# Side-chain swaps in an antibody Fv against a Bacteroidota N-acetyltransferase

Target, an N-acetyltransferase from Bacteroidota: MKEAFNDIPLRNNKADNRFEMTFENYVSFIEYDQAGDTVSLLHTEVDPALEGKGVGTALVEKVLTEIEKREGKLIPLCPFVVAYIKRHPEWERLIVA

Starting Fv, with heavy (HC) and light (LC) chains each numbered sequentially: VH: QVQLQESGPGLVAPSQSLSITCTVSGFSLTKYFVNWVRQPPGKGLEWLGMITPIGTTYYNSALKSRLSISKDNSKSQVFLKMNSLHTDDTARYYCARSVLLLFDYWGQGTTVTVSS VL: DIVLTQSPASLSASVGETVTITCRASGNIDDSVAWYQQKQGKSPQLLVYYNDDLEDGVPSRFSGSGSGTQYSLKINSLQPDDFGSYYCQHMYYYATFGGGTKLEIK

Structure prediction before any mutation:
Amino acid sequence: MKEAFNDIPLRNNKADNRFEMTFENYVSFIEYDQAGDTVSLLHTEVDPALEGKGVGTALVEKVLTEIEKREGKLIPLCPFVVAYIKRHPEWERLIVA
Amino acid sequence: QVQLQESGPGLVAPSQSLSITCTVSGFSLTKYFVNWVRQPPGKGLEWLGMITPIGTTYYNSALKSRLSISKDNSKSQVFLKMNSLHTDDTARYYCARSVLLLFDYWGQGTTVTVSS
Amino acid sequence: DIVLTQSPASLSASVGETVTITCRASGNIDDSVAWYQQKQGKSPQLLVYYNDDLEDGVPSRFSGSGSGTQYSLKINSLQPDDFGSYYCQHMYYYATFGGGTKLEIK
């Protein structure tokens, strides 16, 4: 994750089941479903205006860090998150089991 | 070493039910997804459904009224049941492990023929 | 549900040629495509995931490309061992496969 994103907060929008990050006035998010301590990540959306700026990567990393901090488990059902974990296999430790 | 092996009836009559068992080794069913995929003779792959580590199931929408997937974690077995068979259900049936939405280990498949 | 349409259904090519197999999605899938090779009598094997990421151990003469609804698998410098069938997959928890492309080496 680029240093520029370190101070940007991750918001948990429980009403819409989305982890959200606002950067340059655009909201990017990961939709989720929660069952007990297990979080299924279903869909990632980065605003098209932010393409190529590393926002999606920052968002995924912040969400995975938050799940780990809460001692949760992950079911990665979003292709963007799947691709990120394939490139960063250390995060496989979160996958449910 | 990861292995999956399918065991099925071989020959089944139309209108009857199909039951196939996938026996796995080298990994835990509480950690990995198992999928069912079939391939009719000379044709392509058709995903049938999957069961998640926590037991949730997802099915091909065109077939879901006839499909049931279950598992027994302690026996390392995953089960496929398909009801109301047609001759078009003749195929090689595979079970496959998936991780990260990608099918990384496949069984050898078992051929099921639906014929009078 | 997303439908994947592969073309061509079959093709023949000579060793050393370059071929391209296409996969068209019925809606935008945002690079969420994987490609599999199935040699005759064998189970499928993963080649490419998330459009253009090559699976470990797969030769670099295989490459994926595309965006939106249009994706391709390219095979440079065909080898005799490359014949078989190729399938695209929508990387989704309701997985779907393309119809397949049979590649025969002349």

All structures and binding effects described here are computed predictions, not laboratory measurements.

## 1. LC S32D

Predicted affinity was lower with LC S32D than for the starting design. The swap added a negative charge to CDR-L1, but neither design could be placed reliably on the target, so no contact explained the drop.

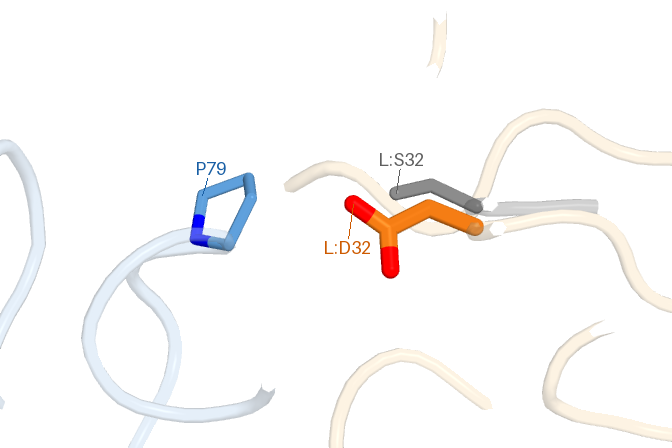
LC S32D near target Pro79, with the old binder laid onto the new pose (old side chain gray, new orange, target residues blue). In every panel, a dashed line is a polar contact in that particular model; a bond that most other predictions lack is treated as absent in the text.

## 2. HC F33W + HC L100M + HC L102F + LC D53E

This design was predicted to bind worse than the start. It enlarged CDR-H1 residue 33, exchanged two hydrophobic residues in CDR-H3 and lengthened an acidic side chain in CDR-L2. The binding mode remained uncertain, and no single swap could be blamed.

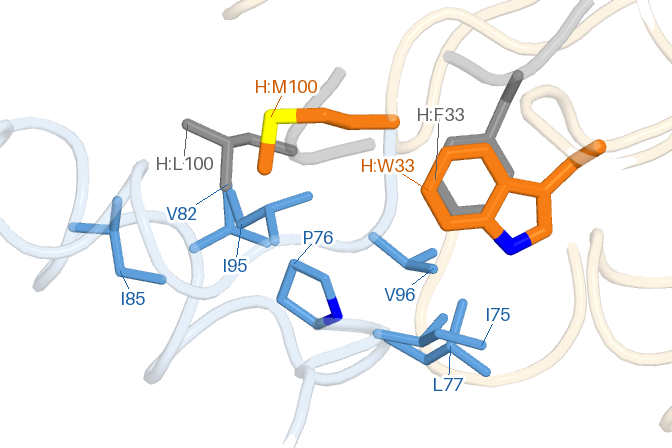
HC L100M and HC F33W with target Ile75, Pro76, Leu77, Val82 and Ile95.

## 3. HC F33M + HC I54L + HC L101S + LC Y93L

Together, these swaps were predicted to weaken binding. They removed aromatic rings from CDR-H1 and CDR-L3, moved a branch point in CDR-H2 and made a CDR-H3 residue small and polar. There was no dependable pose to interpret, and the start remained the best design so far.

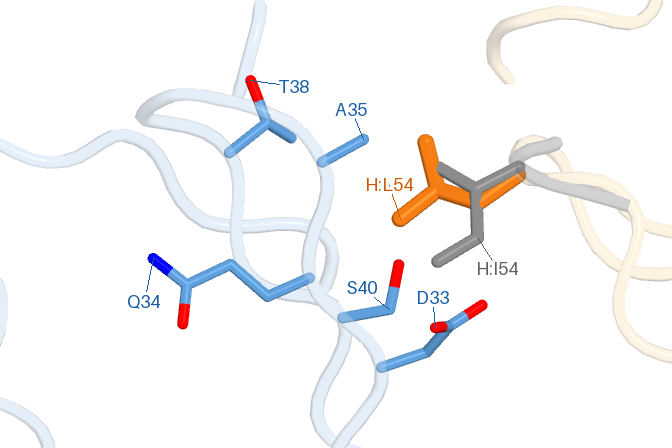
HC I54L near target Asp33, Ala35, Thr38 and Ser40, with the old binder laid onto the new pose.

## 4. LC Y92D

With LC Y92D, the Fv was predicted to bind more tightly. It also adopted a well-defined pose, in which Asp92 of CDR-L3 rested against Pro79 in a target helix. A short, polar side chain may have suited this spot better than a bulky ring, although no salt bridge appeared to account for the charge. This became the best design so far.

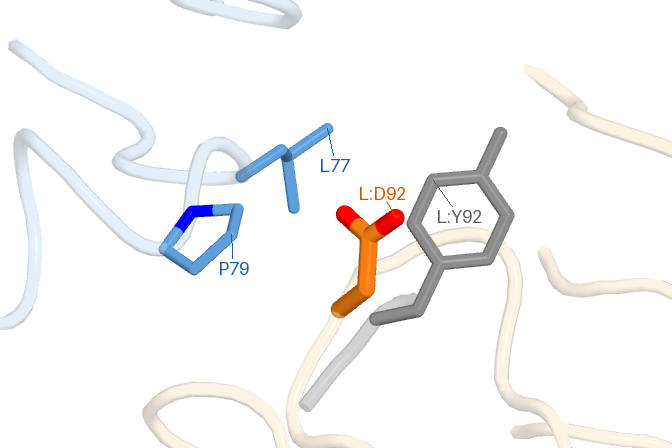
LC Y92D beside target Leu77 and Pro79.

## 5. LC D92L

LC D92L gave a much lower predicted affinity than the Asp92 design. The aspartate had lain against target Pro79, whereas the leucine version had no clear pose. Since the two side chains branch alike, the result suggested that polarity or charge mattered here, even beside a nonpolar proline.

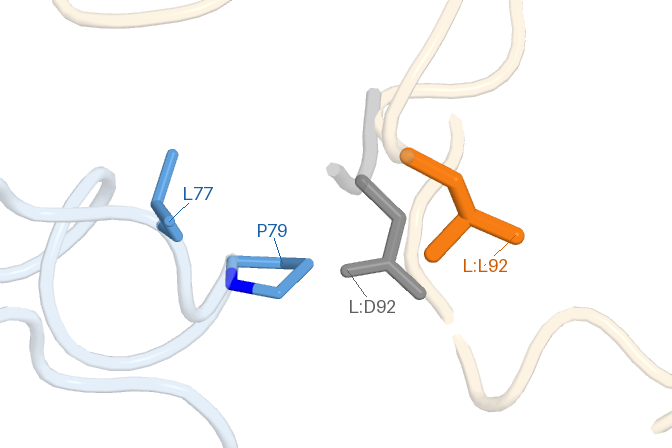
LC D92L beside target Leu77 and Pro79.

## 6. LC Y93W

Predicted affinity was essentially unchanged by LC Y93W. In CDR-L3, Tyr93 had packed against target Leu42 and Leu77 and formed a main-chain hydrogen bond with Leu77. Tryptophan preserved all of this and added a hydrogen bond to the Leu42 backbone, without evident benefit. Either ring appeared able to cover the two leucines, and Tyr93 was retained.

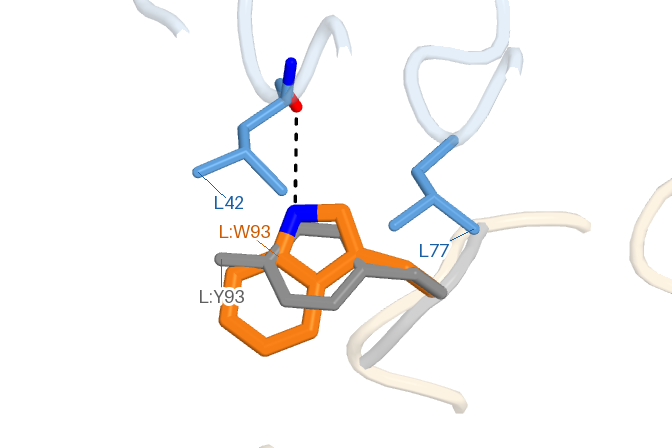
LC Y93W with target Leu42 and Leu77.

## 7. LC D92G

The LC D92G design was predicted to bind far more weakly. Glycine removed the side chain that had met target Pro79, and the pose became uncertain. Relief from tyrosine's bulk therefore seemed insufficient to explain the advantage of aspartate, though glycine may also have loosened the loop.

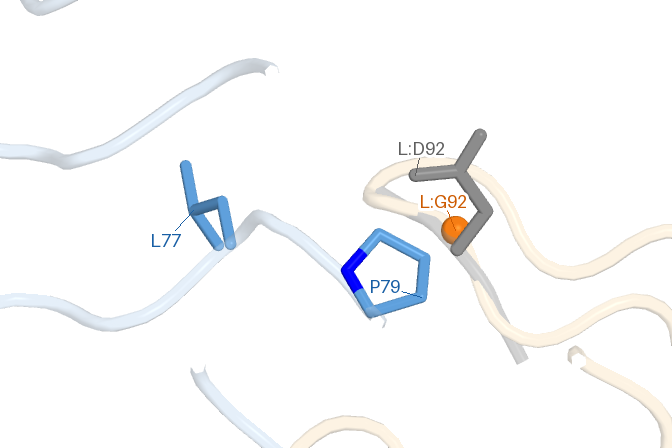
LC D92G near target Leu77 and Pro79.

## 8. HC L101M

Predicted affinity fell sharply with HC L101M. Leu101 of CDR-H3 had nestled among target Leu77, Pro79 and Val82, where a loop meets a helix, but the methionine design could not be positioned with confidence. Both residues are hydrophobic, so this patch probably favored leucine's compact, branched shape over a longer, flexible chain.

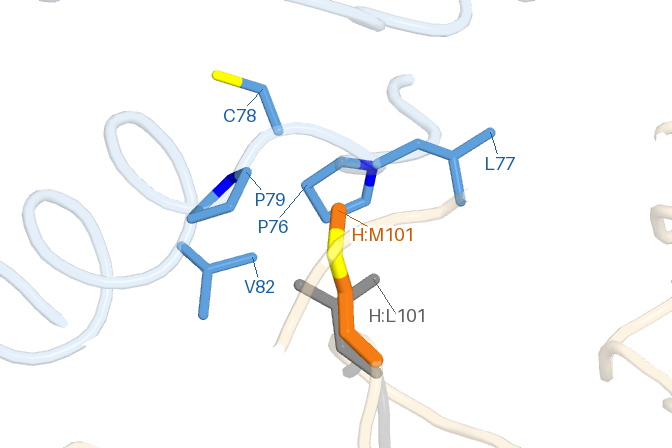
HC L101M with target Pro76, Leu77, Cys78, Pro79 and Val82.

## 9. HC L100I

HC L100I was predicted to make binding much worse. Leu100 of CDR-H3 had only grazed target Pro76, Val82 and Ile95, yet its isomer left the pose unresolved. Such light contacts did not explain so large a loss. Branching closer to the backbone may have disturbed the loop carrying HC Leu101.

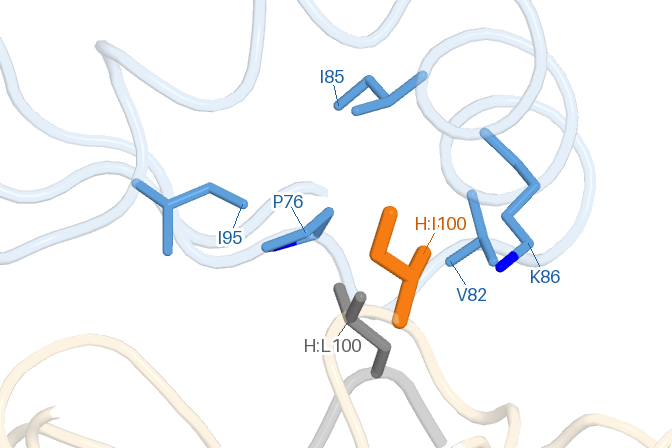
HC L100I with target Pro76, Val82, Ile85, Lys86 and Ile95.

## 10. LC Y93V

Much weaker binding was predicted for LC Y93V. No reliable pose replaced the one in which Tyr93 had covered target Leu42 and Leu77. Given that tryptophan was tolerated, valine was probably too small to span both leucines, and it may also have compromised the main-chain hydrogen bond to Leu77.

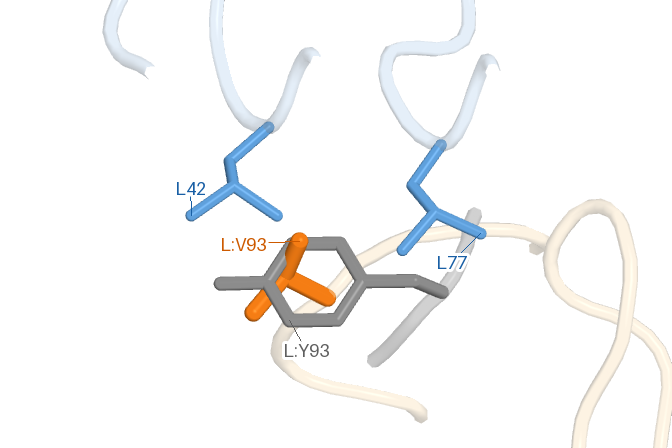
LC Y93V with target Leu42 and Leu77.

## 11. LC Y50N

The design carrying LC Y50N was predicted to bind worse. Tyr50 of CDR-L2 had leaned on target Ala83 and Lys86, while the asparagine version lacked a settled binding mode. A ring offers a broad face to an alanine methyl group and a lysine's hydrocarbon stem, which a short amide presumably could not match.

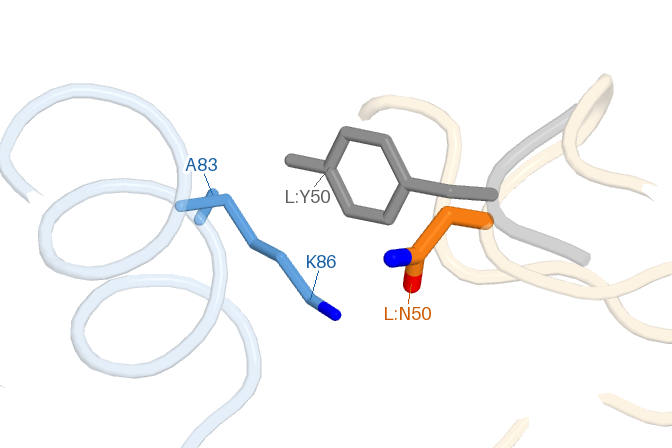
LC Y50N with target Ala83 and Lys86.

## 12. HC Y58V

HC Y58V lowered predicted affinity substantially. Tyr58 of CDR-H2 had hydrogen-bonded to Asp33 on a target strand while packing against Leu42 and Leu77. Valine has neither the hydroxyl nor the reach of the ring, and its pose was uncertain. Loss of either role could have contributed.

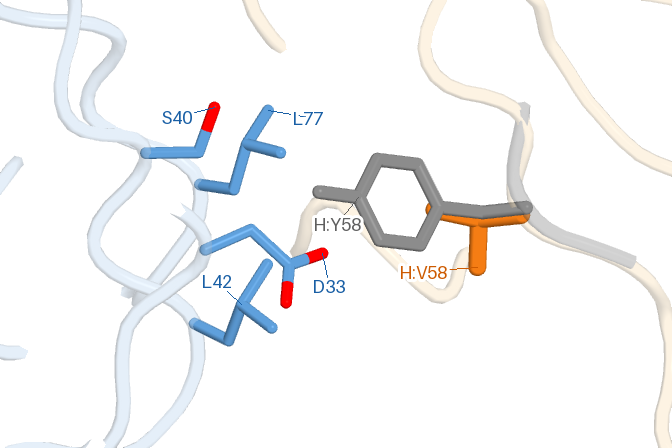
HC Y58V near target Asp33, Ser40, Leu42 and Leu77, with the variant laid onto the earlier design's pose.

## 13. HC I54L + LC S32L + LC D92Y + LC Y93W

This combination was predicted to bind far worse than the best design so far, and it had no well-defined pose. Beforehand, HC Ile54 had contacted target Thr38 and Ile75, LC Ser32 had brushed Pro79, and LC Asp92 and Tyr93 had sat against Pro79 and the two leucines, respectively. Restoring LC Tyr92 undid the earlier beneficial swap and was a plausible cause, whereas LC Y93W had been neutral alone. The individual effects could not be separated.

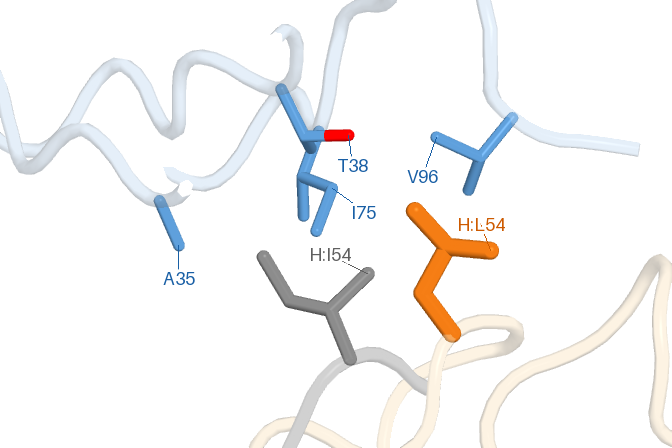
HC I54L with target Ala35, Thr38, Ile75 and Val96.

## 14. HC F33H

Predicted affinity was much higher with HC F33H. Phe33 of CDR-H1 had packed against target Ile75 and Leu77, and histidine touched the same pair only lightly, so the contacts did not explain the gain. The smaller, more polar ring may have let neighboring residues seat better. This design, which kept LC Asp92, became the best design so far.

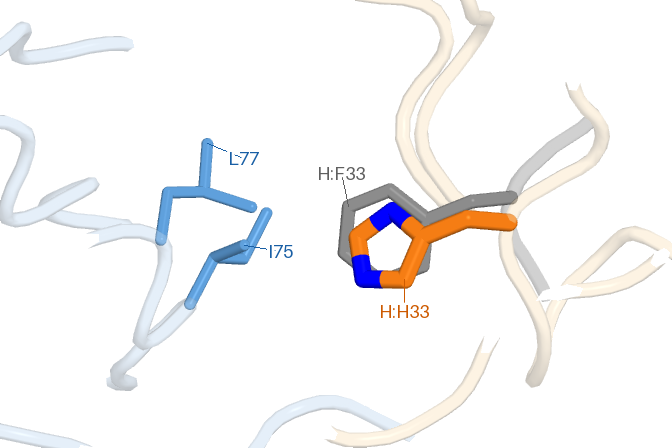
HC F33H with target Ile75 and Leu77.

## 15. HC P53V + HC T56S + LC D30Y + LC V33A

Added to the His33 design, these swaps were predicted to tighten binding further. In CDR-H2, Val53 pressed against target Val96, which proline had only skimmed, while Ser56 gave up threonine's faint contact with Ala35. In CDR-L1, Tyr30 reached target Phe80, where aspartate had made no lasting contact, and residue 33 stayed off the target.

HC Leu101 also gained contact with target Cys78, and LC Ser32 settled more firmly on Pro79. Broader nonpolar packing may have produced the improvement, but no swap was tested alone. All four were kept.

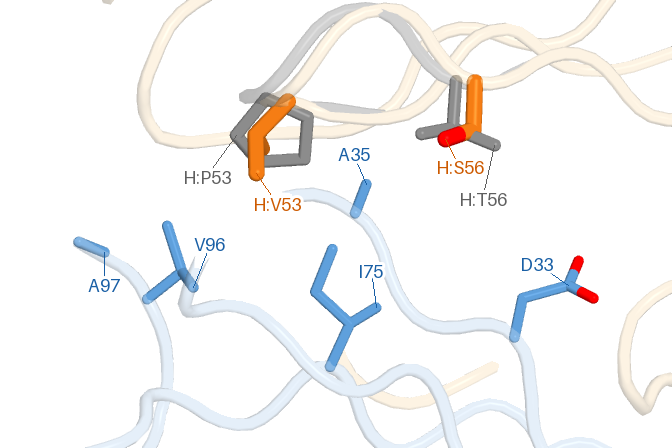
HC P53V and HC T56S with target Asp33, Ala35, Ile75, Val96 and Ala97.

## Final design

The best design overall carried HC F33H + HC P53V + HC T56S + LC D30Y + LC V33A + LC Y92D. It had a confidently modelled interface and was predicted to bind far more tightly than the start.

Final sequence: VH: QVQLQESGPGLVAPSQSLSITCTVSGFSLTKYHVNWVRQPPGKGLEWLGMITVIGSTYYNSALKSRLSISKDNSKSQVFLKMNSLHTDDTARYYCARSVLLLFDYWGQGTTVTVSS VL: DIVLTQSPASLSASVGETVTITCRASGNIYDSAAWYQQKQGKSPQLLVYYNDDLEDGVPSRFSGSGSGTQYSLKINSLQPDDFGSYYCQHMDYYATFGGGTKLEIK

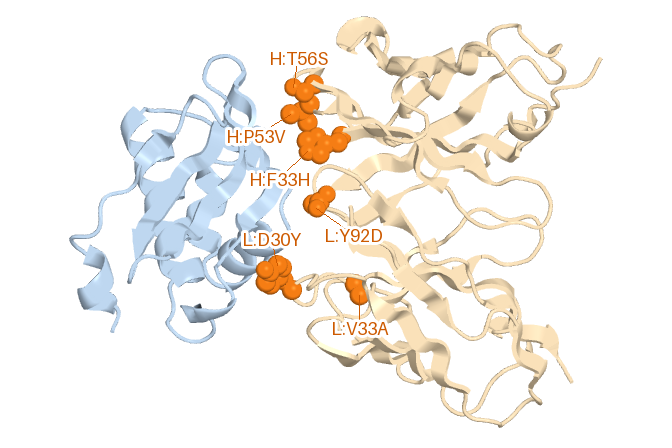
The final complex, with the target pale blue, the binder pale orange and side chains that differ from the start as orange spheres.

## What the predictions favored

The interface centered on the target's Leu77 loop and the adjoining helix. Here the predictions favored leucine at HC 101, a large aromatic at LC 93, and tyrosine at HC 58, which also hydrogen-bonded to target Asp33. HC Met50 added packing against Leu77. Nearby, they preferred aspartate at LC 92, histidine over phenylalanine at HC 33, and leucine over isoleucine at HC 100.

Along the target helix, they favored LC Tyr50, which finally lay against Val82 and Lys86. LC Asp53 formed a salt bridge with Lys86, LC Ser32 met Pro79, and LC Tyr30 covered Phe80. On the other flank, HC Ile54 contacted target Thr38 and Ile75, HC Val53 met Val96, and HC Lys31 reached Ala97. Apart from LC Tyr50, these outer residues had less direct support, as none was isolated in a design with a reliable pose.

The predictions argued against trading the rings at HC 58, LC 50 and LC 93 for small side chains, and against tyrosine, leucine or glycine at LC 92. They also disfavored even the conservative swaps tried at HC 100 and 101, suggesting that shape mattered there as well as hydrophobicity.